Student: The target is a DUF1748-domain-containing protein from Coemansia.

Target sequence: MTMFGRLVHYGVDLVLISTALAGIRRSTGLTPKLDDANSTVQGMIKQYLDVGERVIDYAKPWMADSKLFKRQP

Starting binder: NPLNNQIAFAIIVIGIIPITILIVRSLKKELRERIEKGEDPELAKRALKILSAMEKLLQKRLKEAEEVLIQLQKKAEEERAANN

Every structure and effect on binding discussed here comes from computation rather than experiment.

Is F9Y+L58V+E64V bad news for binding?

Tutor: Yes, predicted binding suffers badly. In the binder's first helix, F9 lies against target F4, L7 and V8. In its second, L58 meets target I17 and E64 meets target Y10. A hydroxyl may be unwelcome in F9's oily surroundings, but the variant has no reliable bound structure, and the substitutions cannot be judged separately.

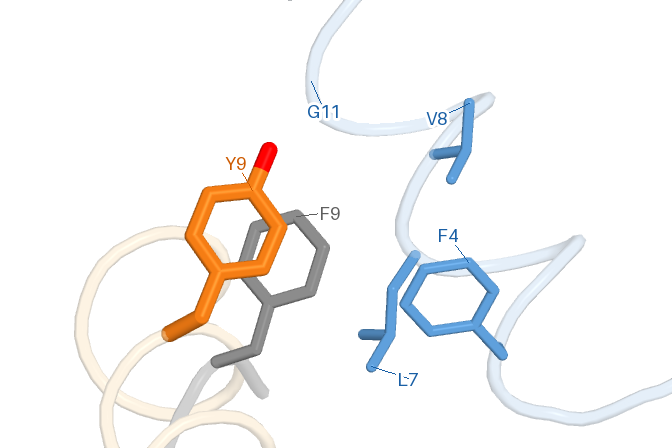
F9Y near target F4, L7, V8 and G11, with the old side chain gray, the new one orange and target residues blue. Dashes in these pictures mark polar contacts in a single prediction; the discussion ignores those that don't recur across predictions.

Student: True or false: the V13A variant binds less tightly than the starting design.

Tutor: True, far less tightly in the prediction. V13, in the first helix, only grazes target L7, Y10 and L14, yet with alanine no convincing complex emerges. Perhaps the smaller side chain leaves a gap between the chains.

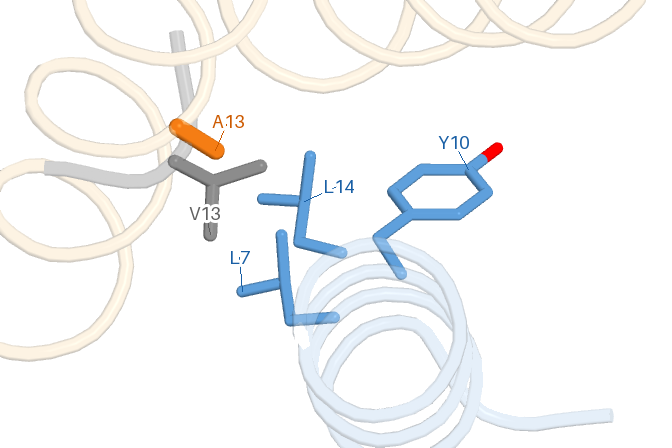
V13A beside target L7, Y10 and L14.

Student: Does A10L+S26F+M54K+Q71M give the target a stronger partner?

Tutor: No, a much weaker one is predicted, with no dependable placement. In the starting binder, A10 touches target L7, S26 hydrogen-bonds to the backbone of target K33, M54 covers target A20 and L21, and Q71 meets target M3. Phenylalanine's side chain cannot make that bond, and lysine brings charge to a nonpolar patch. Either could contribute.

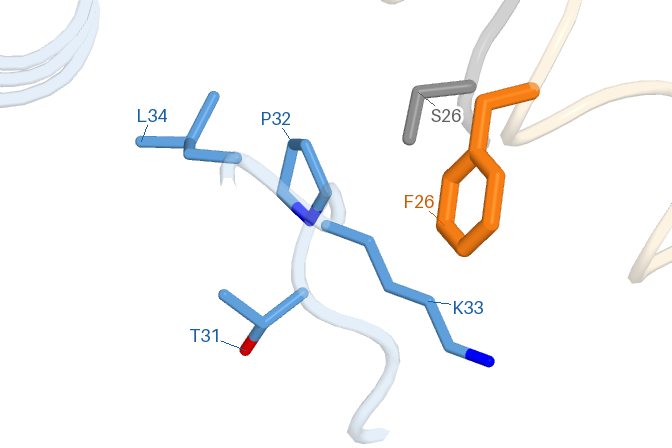
S26F beside target T31, P32, K33 and L34.

Student: Is T20A bad news?

Tutor: No, good news: predicted binding rises, and this becomes the working design. Binder position 20, in the first helix, rests on target Y48 before and after. Binder I23 now reaches target L21 and M54 reaches target I17, although contacts with target T28 and L34 thin out. A smaller side chain may let the helices settle closer here.

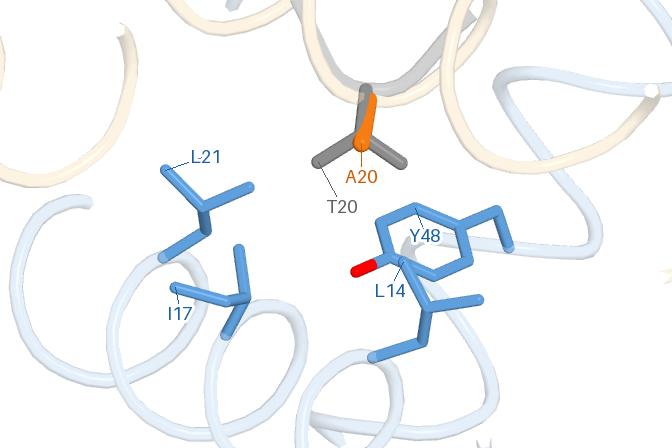
T20A among target L14, I17, L21 and Y48.

Student: True or false: A20D+I23E+V24Y+R61H loosens binding relative to the working design.

Tutor: True, the predicted loss is large, and no trustworthy complex forms. Binder A20 lies against target Y48, and I23 against target L21, P32, I45, Y48 and L49, so acids there would probably be costly to bury. The design also enlarges V24, which skims target L21, and removes R61's salt bridge to target D13. The blame cannot be apportioned.

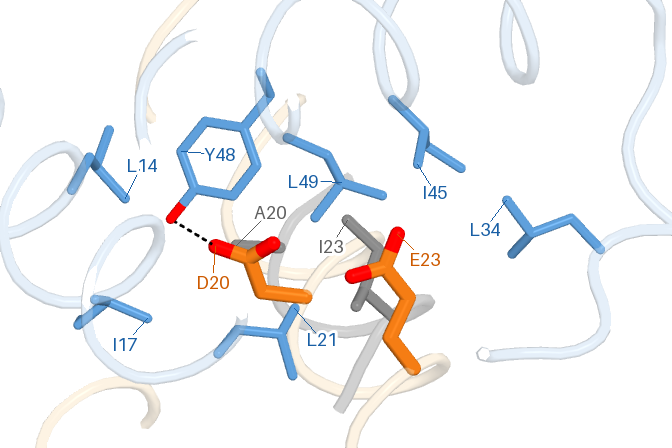
I23E and A20D among target L14, I17, L21, L34, I45, Y48 and L49.

Student: Would S26D+E30Q+Q71E make a stronger partner?

Tutor: Yes, a stronger one by prediction, and it becomes the working design. Binder positions 26 and 30, in the first helix, face a target loop. D26 keeps serine's hydrogen bond to the target K33 backbone and also leans on that lysine. Q30 shifts its hydrogen bond from the backbone of target K33 to that of T31, and touches target L30. Position 71 stays only lightly engaged with target M3. Polar groups plausibly suit the loop's exposed backbone, but no substitution earns individual credit.

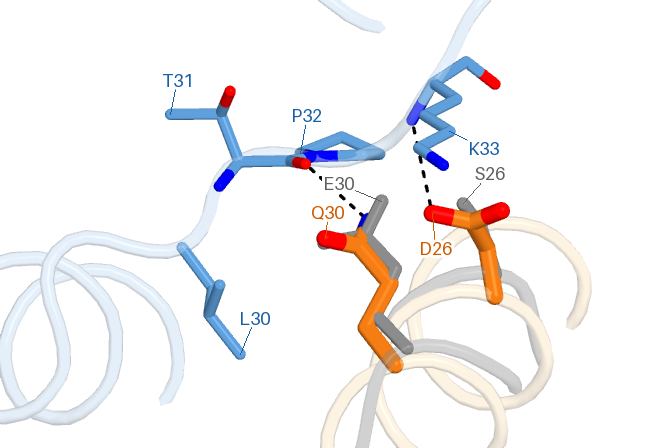
E30Q and S26D beside target L30, T31, P32 and K33.

Student: Is Q30F+L43I+L58E+L72M bad news?

Tutor: Yes, modelled binding falls sharply. Binder F30 retains target L30 but loses K33 and the hydrogen bond to T31. In the second helix, I43 gives up leucine's hold on target S27 and T28, while E58 sets a charge against target I17. M72 adds target L7 to its contact with M3, apparently too little to compensate.

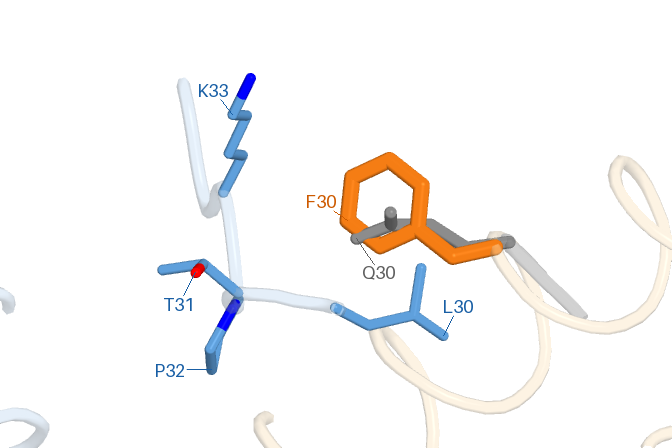
Q30F beside target L30, T31, P32 and K33.

Student: True or false: V13I+I16T+L31A+V68T binds less tightly than the working design.

Tutor: False; it is predicted to bind more tightly, and all the substitutions carry forward. Binder I13 sits firmly on target L7 and Y10, which valine only brushed. T16 keeps isoleucine's contacts with target L14 and Y48, while A31 largely withdraws from target L30. In the second helix, T68 still meets target M3 and L7, and adds a hydrogen bond to R6. Better filling at 13 would fit the V13A result, though this design does not isolate it.

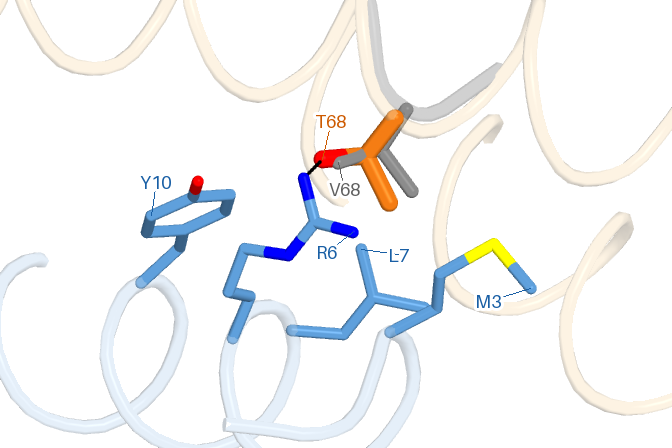
V68T beside target M3, R6, L7 and Y10.

Student: Does the target get a stronger partner from N1H+I12P+L27N+M54L?

Tutor: No, a far weaker one is expected. Binder N27 only skims target L30, T31 and P32, where leucine nestled, and L54 keeps target I17 and A20 but loses L21. Positions 1 and 12 make no lasting target contact before or after. However, proline lacks the backbone NH needed for helical hydrogen bonding, so P12 may distort the first helix.

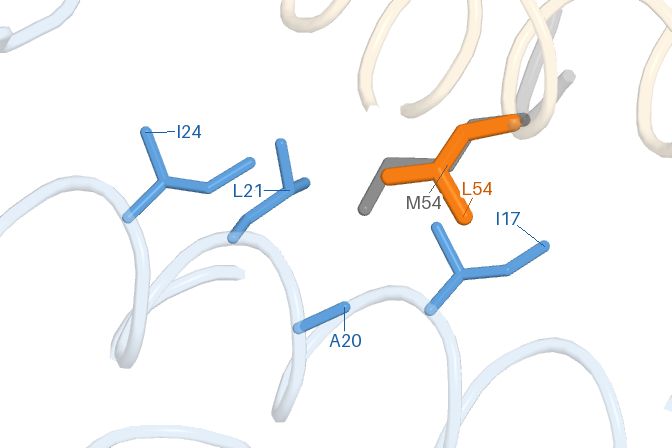
M54L beside target I17, A20, L21 and I24.

Student: Is A10F+A20W+E64L bad news for binding?

Tutor: Yes, predicted binding collapses, leaving no reliable complex to inspect. Binder A10 and A20 sit against target L7 and Y48, respectively, and large rings there could wedge the chains apart. That remains an inference, since E64, which lies on target Y10, changes too.

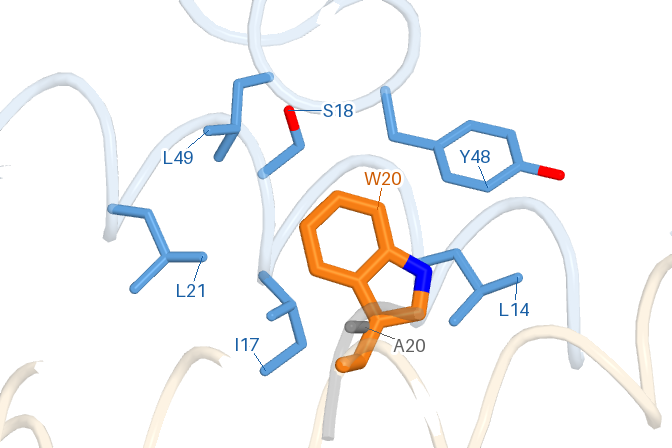
A20W among target L14, I17, S18, L21, Y48 and L49.

Student: True or false: D26W weakens binding.

Tutor: True, and greatly, according to the prediction. Tryptophan keeps target P32 and L34 and reaches I45, but loses the hydrogen bond to the target K33 backbone. Binder Q30 also slips off target L30 and K33. This lone substitution suggests that the loop prefers a compact hydrogen-bonding partner to extra hydrophobic bulk.

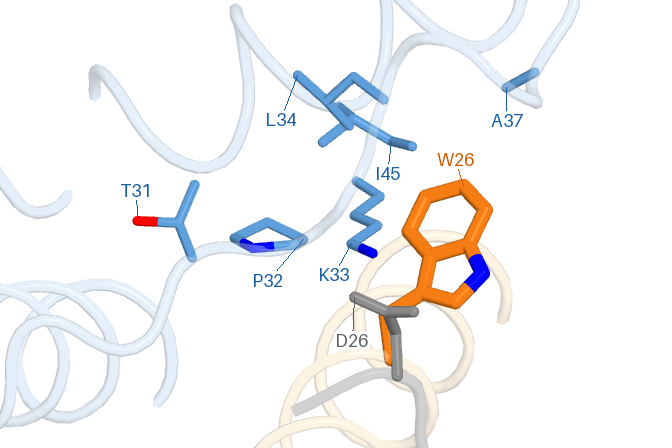
D26W near target T31, P32, K33, L34, A37 and I45.

Student: Does N1H+D26S+Q30E+E71Q provide a stronger partner?

Tutor: No, an equivalent one in the prediction, so the working design stays. Binder H1 picks up target F4, and S26 preserves the bond to the target K33 backbone. E30 loses target L30 and the bond to T31. At 71, the salt bridge that the working design now makes to target R6 becomes a hydrogen bond. Apart from N1H, this reverses an earlier gain, so those residues may matter less in this background, or H1 may compensate.

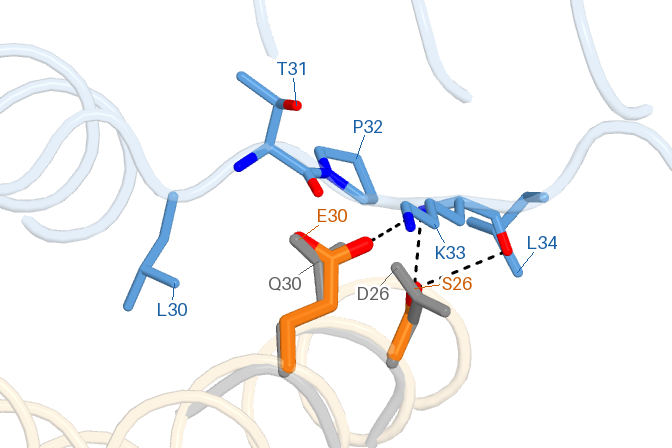
D26S and Q30E beside target L30, T31, P32, K33 and L34.

Student: Is D26N bad news?

Tutor: No, it is predicted to be neutral, and D26 stays. Asparagine keeps the contacts with target P32, K33 and L34, including the backbone hydrogen bond, although binder Q30 loses target L30. Size and hydrogen bonding seem to matter more than charge here.

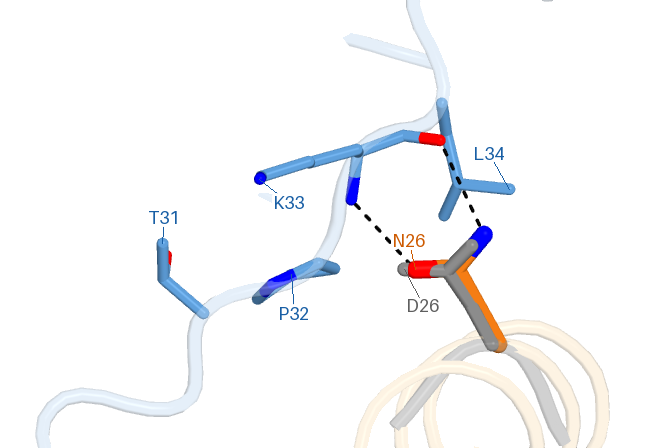
D26N beside target T31, P32, K33 and L34.

Student: True or false: D26S+M54H+T68V+R80E binds less tightly than the working design.

Tutor: False; computed binding is roughly equal, and nothing carries forward. Binder S26 again holds the target K33 backbone, and H54 keeps target I17 and A20 while losing L21. V68 touches target M3, R6 and L7 without threonine's hydrogen bond, so that bond looks dispensable. Position 80 stays clear of the target.

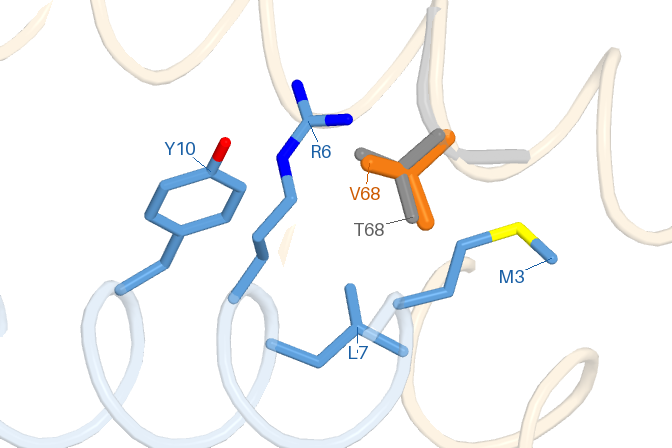
T68V beside target M3, R6, L7 and Y10.

Student: Would I12P+L27N+M54L+K75A give the target a stronger partner?

Tutor: No, the predicted partner is much weaker. Binder N27 again only brushes the target loop, P12 remains off the interface, and A75 drops lysine's faint contact with target M3. This time L54 retains target I17, A20 and L21. That points suspicion toward the proline or the loss of L27, without separating them.

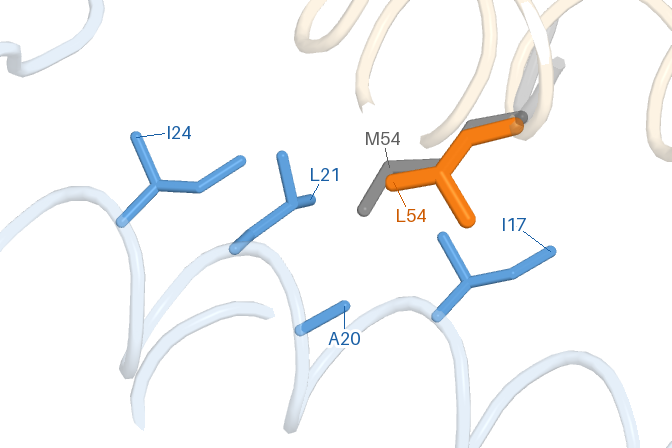
M54L near target I17, A20, L21 and I24.

Student: Is the binder substitution I17L bad news?

Tutor: No, predicted binding hardly changes, so isoleucine stays. Both side chains rest on target L14 from the first helix. Elsewhere, binder V24 gains target L21 and Q30 loses target L30. Either similarly sized hydrophobic residue appears to serve.

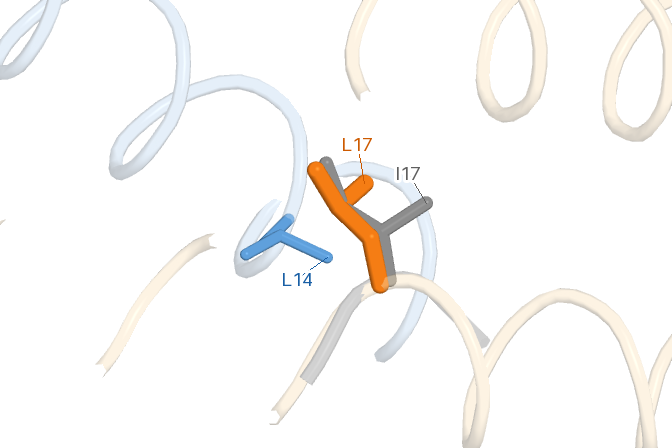
I17L beside target L14.

Student: Which design comes out best overall?

Tutor: The one carrying V13I+I16T+T20A+S26D+E30Q+L31A+V68T+Q71E. Its interface is confidently modelled, and it is predicted to bind far better than the start.

Final binder: NPLNNQIAFAIIIIGTIPIAILIVRDLKKQARERIEKGEDPELAKRALKILSAMEKLLQKRLKEAEETLIELQKKAEEERAANN

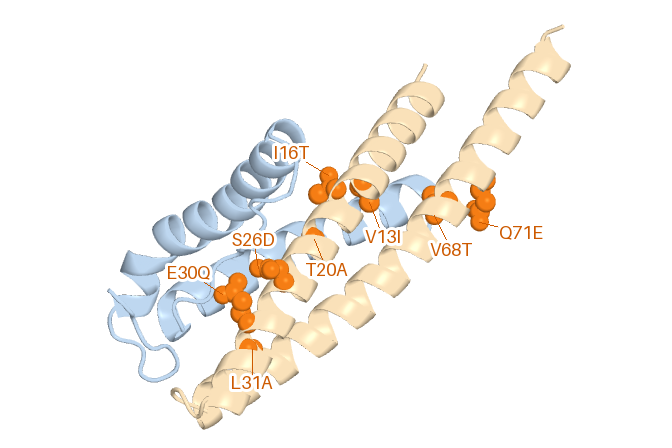
The whole final complex, with the target pale blue, the binder pale orange and side chains that differ from the start as orange spheres.

Student: What does this target want from a binder?

Tutor: The predictions favor two helices presenting a closely fitted, mostly hydrophobic face. On the binder's first, F9 and I13 cover the area around target L7, isoleucine or leucine at 17 meets target L14, and I19 and I23 cover the area around target I45. Position 20 does best small, with alanine against target Y48. On the second helix, M54 and L58 cover target I17, and R61 pairs with target D13.

At the target's loop, the predictions favor a compact polar residue at binder position 26, whether aspartate, asparagine or serine, bonding to the K33 backbone. L27 supplies nonpolar contact alongside, and position 30 accommodates glutamine or glutamate.

The clearest things to avoid are alanine at binder position 13 and tryptophan at 26, each predicted to be very costly alone. Combined substitutions also argue, less certainly, against bulk at 10 or 20, acids at 20, 23 or 58, asparagine at 27, and proline within the first helix.